Client: A tyrosine on the target's C-terminal helix lies right against the binder's second helix. The target is a DUF3846 domain-containing protein from Mammaliicoccus, possibly just one domain of it.

Target sequence: MAYLFYDENTQDFKKIEREENESNLELFYKHLNSNTVQIVMFKDGITAWVDENSLLTGNYSHVHYITEDGYTSSVVGNIIFTGTKGEDTADLTNEQIEYIKNKLKIDTMSIEEYLDKNKSEYNDGI

Starting minibinder, 90 residues: MIEQIRRIIRLILRDAGLPSAPPDGSEPGIRIRDRIIPPKAFHILVALSVLIREAKNGTLSPKRKRDILEGVRKSKDPEIRRIADELLAQ

Backbone model:
């Protein structure tokens, strides 16, 4: 069984799994096209993995708002979702897969749409 | 130019109380984002990352660069303003 990959370009989920002798980090680096990763944690042991350096490289094409129970996290690029057992990464359960698909609200937009929509927000707070 | 823009990104993250990434991602690893990037900061960070991509690709629009950096130069952080001014003068 596997992890879920959210492709920023197709905006759909694909199951992915490690190949024989492949580490979790090797799988993540391959699918996120990165050598450093960052995590965002959600309820029920769900972890999202993303490229840590996307904002420094610009190597992405879409912005995501992920809303859980009214709280919104912002990430960019491709996303890998995994489960957790203790402190270890684990396969997603069927309940976790349903939670990701039905309880996390993922609003994805292209960078161009994002910048156009948020043009007025450049003025304060930095 | 690219390194100056990255400097601004790191200063924005620092000013928001967030850990900054290594300068070039030379250290493989896992970093936990334990704080939410404020929406206003996130908007600027996305815009700056686009300037980096366009500079790498040779497609940088002078209008886009100016529009983004004019917004950045309104920062309360004098170091961010200084770097933005240097970039606008190029």
């Amino acid at each position: 069984m596997a992890y879920l990959f959210y492709d920023e370009n197709t905006q759909d989920f694909k199951k992915i799994e490690r190949e024989e002798n492949e580490s979790n980090l090797e799988l993540f680096y391959k699918h996120l096209n990165s050598n450093t990763v960052q995590i965002v944690m959600f309820k029920d042991g769900i972890t999202a993995w993303v490229d840590e350096n996307s904002l420094l490289t610009g190597n992405y094409s879409h912005v995501h708002y992920i809303t859980e129970d009214g709280y919104t996290s912002s990430v960019v690029g491709n996303i890998i979702f995994t489960g957790t057992k203790g402190e270890d990464t684990a396969d997603l359960t069927n309940e976790q897969i349903e939670y990701i698909k039905n309880k996390l609200k993922i609003d994805t937009m292209s960078i161009e749409e994002y910048l156009d929509k948020n043009k007025s927000e450049y003025n304060d707070g930095i | 130019m690219i390194e100056q823009i990255r400097r601004i990104i790191r200063l924005i993250l620092r000013d928001a109380g967030l850990p900054s990434a290594p300068p070039d991602g030379s250290e493989p690893g896992i970093r936990i984002r334990d704080r939410i990037i404020p929406p206003k900061a996130f908007h600027i960070l996305v815009a700056l990352s686009v300037l980096i991509r366009e500079a790498k690709n040779g497609t940088l629009s002078p209008k886009r660069k100016r529009d983004i950096l004019e917004g950045v130069r309104k920062s309360k952080d004098p170091e961010i303003r200084r770097i933005a001014d240097e970039l606008l003068a190029q």

How are substitutions in the binder judged?

Consultant: Each step is compared with the incumbent, the best design so far. Every structure and every effect on binding comes from computation rather than experiment.

Client: Start with I to M at position 44 and L to W at position 45, in helix 2. I44 touches target Y122 and I126, and L45 touches target L55. Does the pair raise, lower or preserve binding?

Consultant: It lowers predicted binding, so the starting design stays. Both new residues keep the same partners, while binder S75 loses target I126. Tryptophan may be too bulky here, but its effect can't be separated from methionine's.

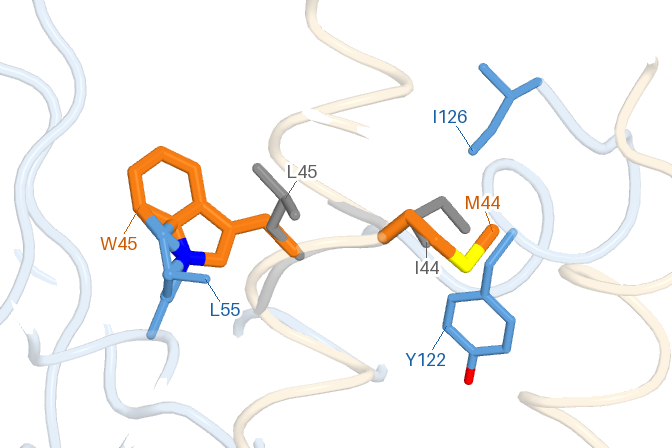
I to M at position 44 and L to W at position 45, with old side chains gray, new ones orange, and target L55, Y122 and I126 blue. Here and below, any dashes link polar atoms that lie close in one sampled model; the text goes by what most predictions agree on, which may be fewer bonds.

Client: In strand 1, I32 rests on target I39 and R33 hydrogen-bonds to target Q38. Is I to E at position 32 with R to M at position 33 an improvement?

Consultant: No; modelled binding is neither better nor worse, and neither is kept. E32 still meets target I39, and M33 lies against target Q38, where packing may offset the lost hydrogen bond.

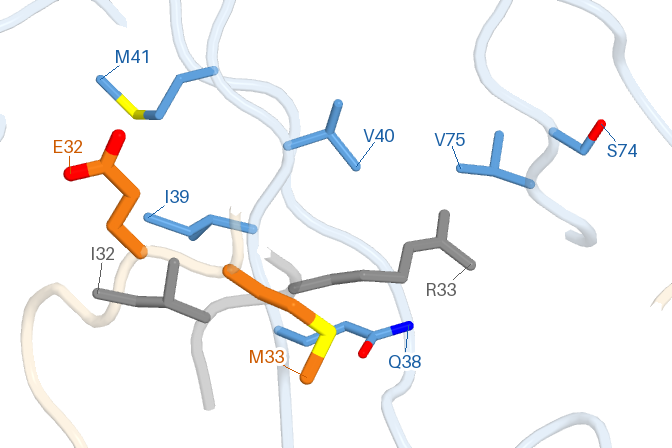
I to E at position 32 and R to M at position 33, near target Q38, I39 and V40.

Client: Would R to K at position 35 with H to F at position 43 beat the incumbent? Loop residue R35 has no lasting contact. H43, in helix 2, hydrogen-bonds to target Y114 and N118 and touches E121.

Consultant: Most likely, yes, and both carry forward. K35 stays unengaged, while F43 nestles among target Y114, L115, N118, E121 and Y122, its backbone hydrogen-bonding to Y114. The larger, nonpolar ring plausibly suits this helical surface, though neither substitution is tested alone.

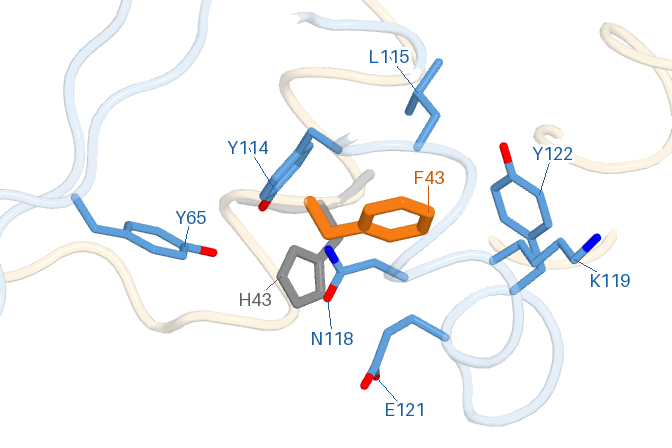
H to F at position 43, with target Y114, L115, N118, E121 and Y122.

Client: What do R to I at position 6 and R to N at position 31 do to binding? R6, in helix 1, touches target L56 and hydrogen-bonds to its backbone. R31 pairs its strand backbone with target V37 and I39 and touches E52.

Consultant: They are predicted to preserve it, and the incumbent stays. I6 only grazes target L56, while N31 retains target V37 and E52. Backbone pairing needs no particular side chain, which may explain some of the tolerance.

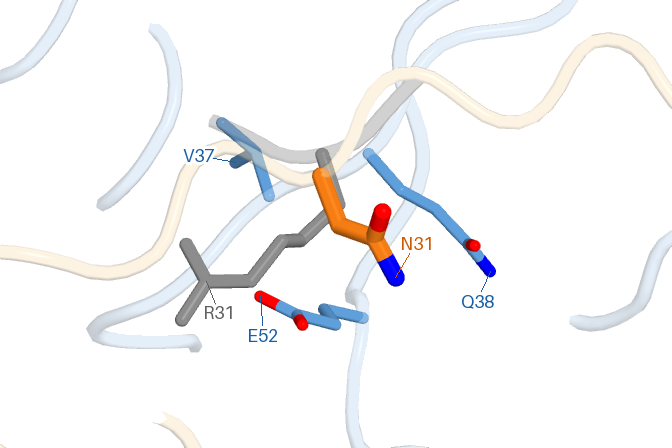
R to N at position 31, with target V37, Q38 and E52.

Client: Does I to M at position 9 with F to D at position 43 improve things? I9, in helix 1, touches target L56, and F43 covers the target helix from Y114 to Y122.

Consultant: No, that is a predicted regression, so both are dropped. M9 reaches target L55 as well as L56. D43 hydrogen-bonds to target Y65 and Y114 but gives up L115 and Y122 and sits near negatively charged E121. Repulsion and lost packing are likely costs, although M9 may contribute.

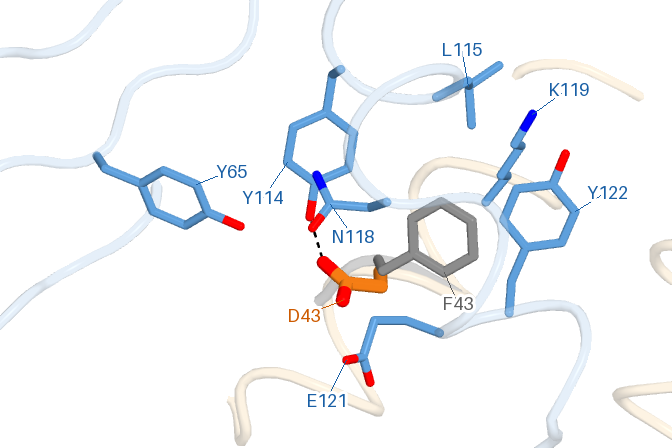
F to D at position 43, with target Y65, Y114, N118 and E121.

Client: I68, in helix 3, leans on target Y122. If built, would I to V at position 68 come out ahead?

Consultant: Probably not; they'd be even, so isoleucine stays. Valine still reaches target Y122, suggesting the extra carbon adds little.

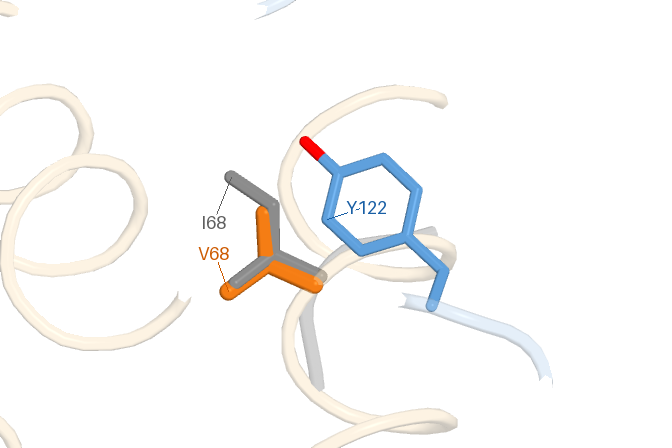
I to V at position 68, beside target Y122.

Client: The backbone of loop residue G29 hydrogen-bonds to target Y29 and V37. Does G to E at position 29 raise, lower or preserve binding?

Consultant: It preserves computed binding and isn't adopted. The backbone bond to target V37 survives, while the loop's bonds to target Y29, N35 and T36 disappear, so those seem to matter little.

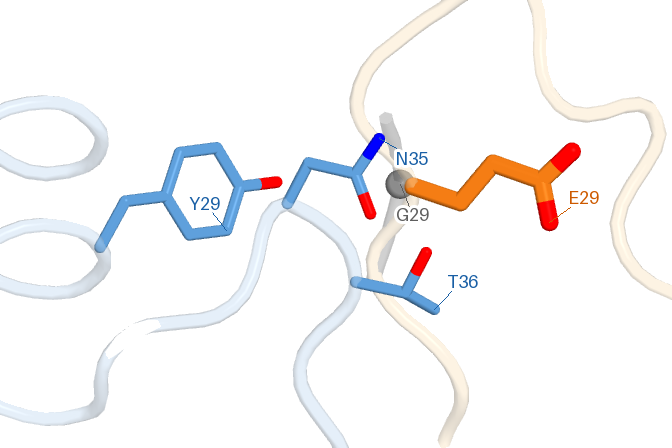
G to E at position 29, with target Y29, N35 and T36.

Client: In that loop, E27 bonds through its backbone to target T36. Is E to P at position 27 an improvement?

Consultant: No; expected binding is level, and the incumbent holds. Proline makes no lasting contact, and binder G25 loses target N35, again suggesting these loop bonds are dispensable.

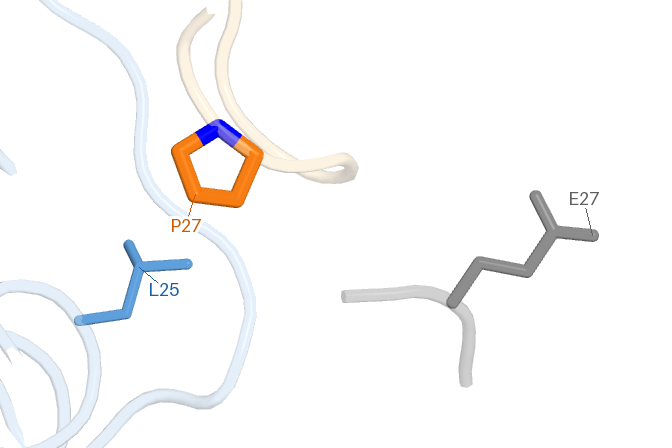
E to P at position 27, with target L25 and the old binder laid onto the new pose.

Client: R53, in helix 2, touches target G58 and hydrogen-bonds to the backbone of target Y60. Would R to V at position 53 bind better?

Consultant: Probably not; the prediction is a tie, so arginine remains. Valine keeps target G58 but cannot make the side-chain hydrogen bond, which appears optional.

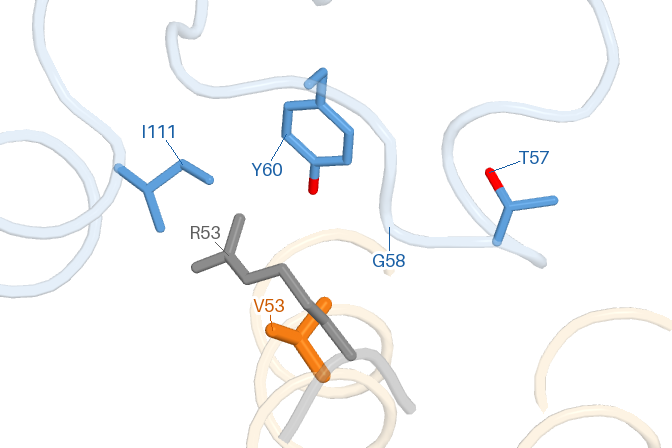
R to V at position 53, with target T57, G58 and Y60.

Client: How does binding respond to F to Q at position 43 with I to T at position 44? F43 lies along the target helix around Y114 and Y122, and I44 now touches only target I126.

Consultant: It is predicted to hold steady, and the incumbent stands. Q43 keeps just target Y114 and N118, but T44 hydrogen-bonds to the backbone of target N123, and binder S75 to target D124. These polar contacts may compensate for the missing ring.

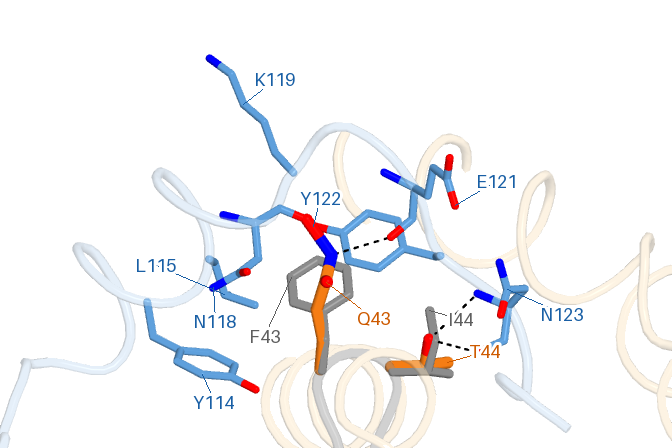
F to Q at position 43 and I to T at position 44, with target Y114, N118, Y122 and N123.

Client: Is L to V at position 45, where leucine meets target L55, an improvement?

Consultant: No; it is modelled as neither better nor worse, so leucine stays. Valine still touches target L55, so a smaller side chain seems sufficient.

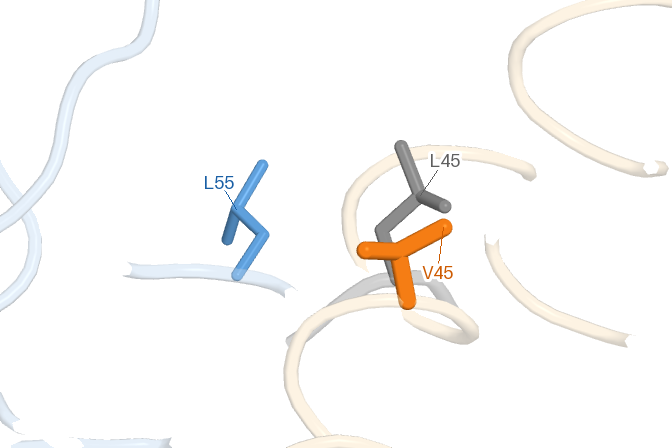
L to V at position 45, beside target L55.

Client: Would R to Q at position 33 with K to F at position 40 beat the incumbent? R33 now hydrogen-bonds to target Q38 and the backbones of target I39 and S74. K40, in helix 2, touches target D124.

Consultant: Probably not; it would fall short, and is set aside. F40 spreads over target E121, D124, G125 and I126, but Q33 holds only target Q38. Looser strand pairing or the loss of positive charges facing an acidic target could be responsible; the pair leaves that open.

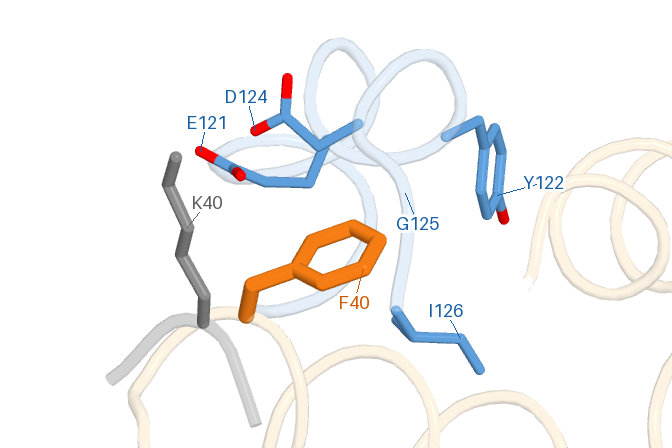
K to F at position 40, with target E121, D124, G125 and I126.

Client: Take I to F at position 44, where isoleucine touches target I126. Does that raise, lower or preserve binding?

Consultant: It raises predicted binding by a large margin and becomes the incumbent. F44 fits against target E121, Y122, G125 and I126. Binder K40 gains a salt bridge to target E121, and binder G71 a backbone hydrogen bond with target I126. This substitution comes alone, so it earns the credit. Its broad ring probably supports the target's helix end and tail better than isoleucine, methionine or threonine can.

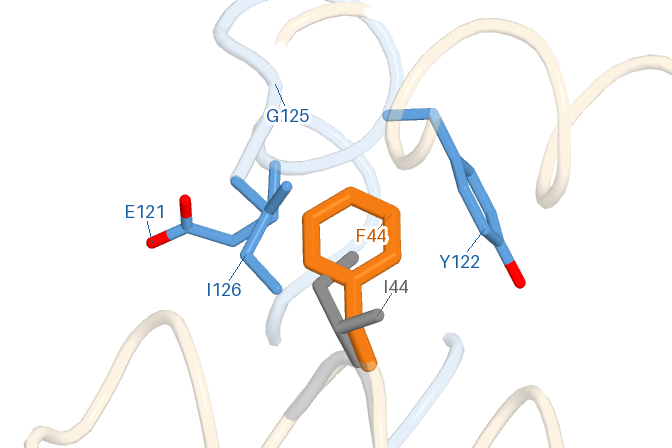
I to F at position 44, with target E121, Y122, G125 and I126.

Client: Back at the leucine facing target L55, does L to T at position 45 improve binding?

Consultant: No; the computed result is about the same, and it isn't kept. Threonine hardly reaches target L55, which suggests this contact carries little weight.

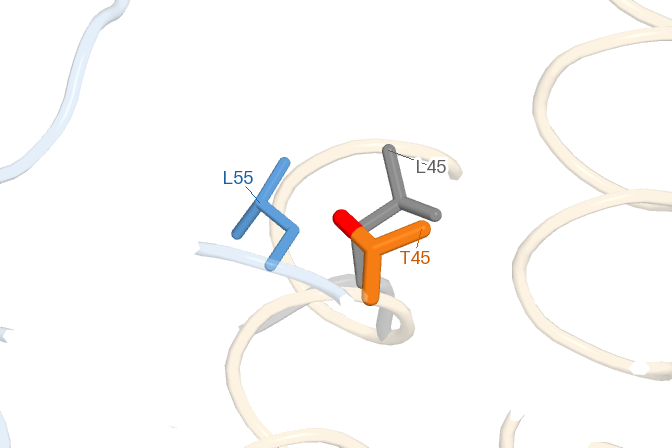
L to T at position 45, beside target L55.

Client: In the loops, S20 has no stable partner and I36 just brushes target T72. Would S to V at position 20 with I to P at position 36 outdo the incumbent?

Consultant: Most likely, yes, and both carry forward. V20 only skims target E52, as P36 does target T72, so the contacts don't explain the gain. Proline might stiffen its loop, but neither substitution is isolated.

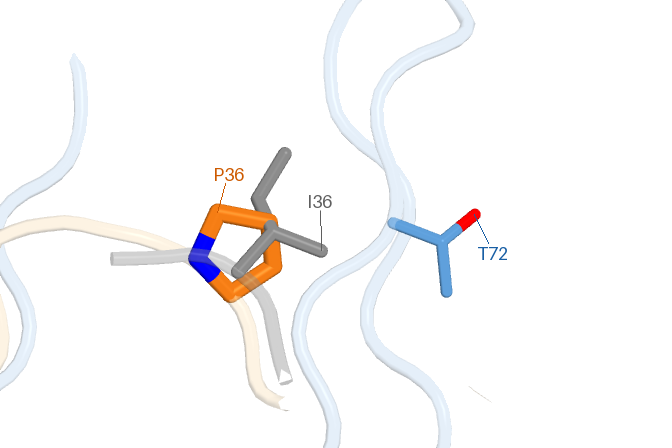
I to P at position 36, near target T72.

Client: What does I to E at position 68 do to binding, given that isoleucine rests on target Y122?

Consultant: It is expected to preserve it, leaving the incumbent in place. E68 has no persistent contact, and binder K40, F43 and F44 lose target E121, while F43 gains target K119. Neither the packing at position 68 nor the salt bridge seems essential.

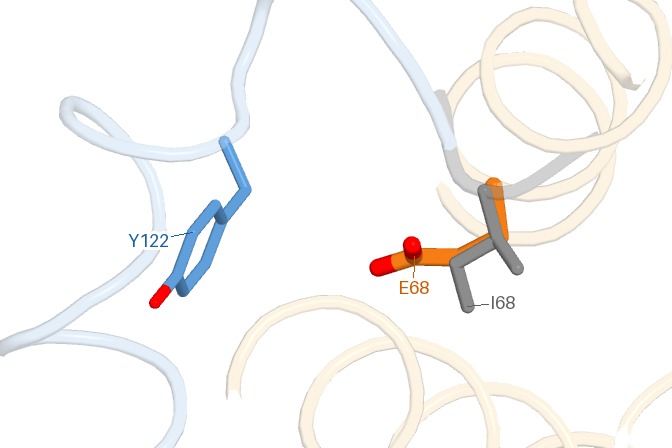
I to E at position 68, near target Y122.

Client: Which design is best overall?

Consultant: The one carrying V20, K35, P36, F43 and F44. It is predicted to bind far better than the start, with a confidently modelled interface.

Final sequence: MIEQIRRIIRLILRDAGLPVAPPDGSEPGIRIRDKPIPPKAFFFLVALSVLIREAKNGTLSPKRKRDILEGVRKSKDPEIRRIADELLAQ

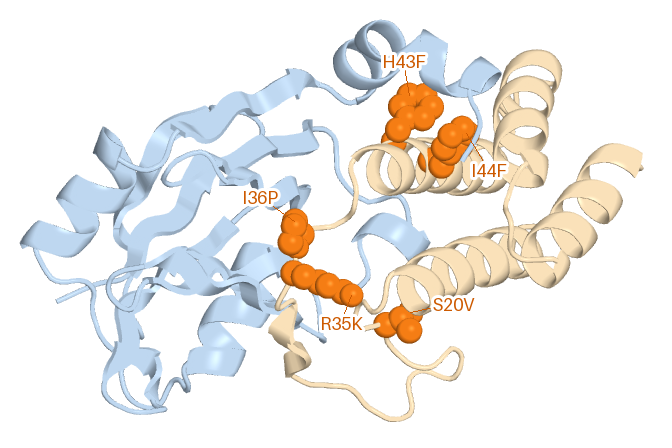
The whole final complex, with the target pale blue, the binder pale orange, and side chains that differ from the start as orange spheres.

Client: What does this target want from a binder?

Consultant: The predictions favor aromatic side chains on binder helix 2, facing the target's C-terminal helix and tail. Phenylalanine at position 44 has the clearest support. Phenylalanine also suits position 43, though the Q43 and T44 pair matches F43 with I44. Binder F42 sits against target V63, V76 and Y114, but is never varied.

Binder positions 31 to 33 pair with the target strand around I39 and accept several side chains, while position 45 manages with a small or medium one. V20 and P36 are favored together, for unclear reasons.

The predictions argue against aspartate at position 43 near target E121, tryptophan at 45 combined with methionine at 44, and trading R33 and K40 together for glutamine and phenylalanine. Each of those cautions rests on a paired substitution.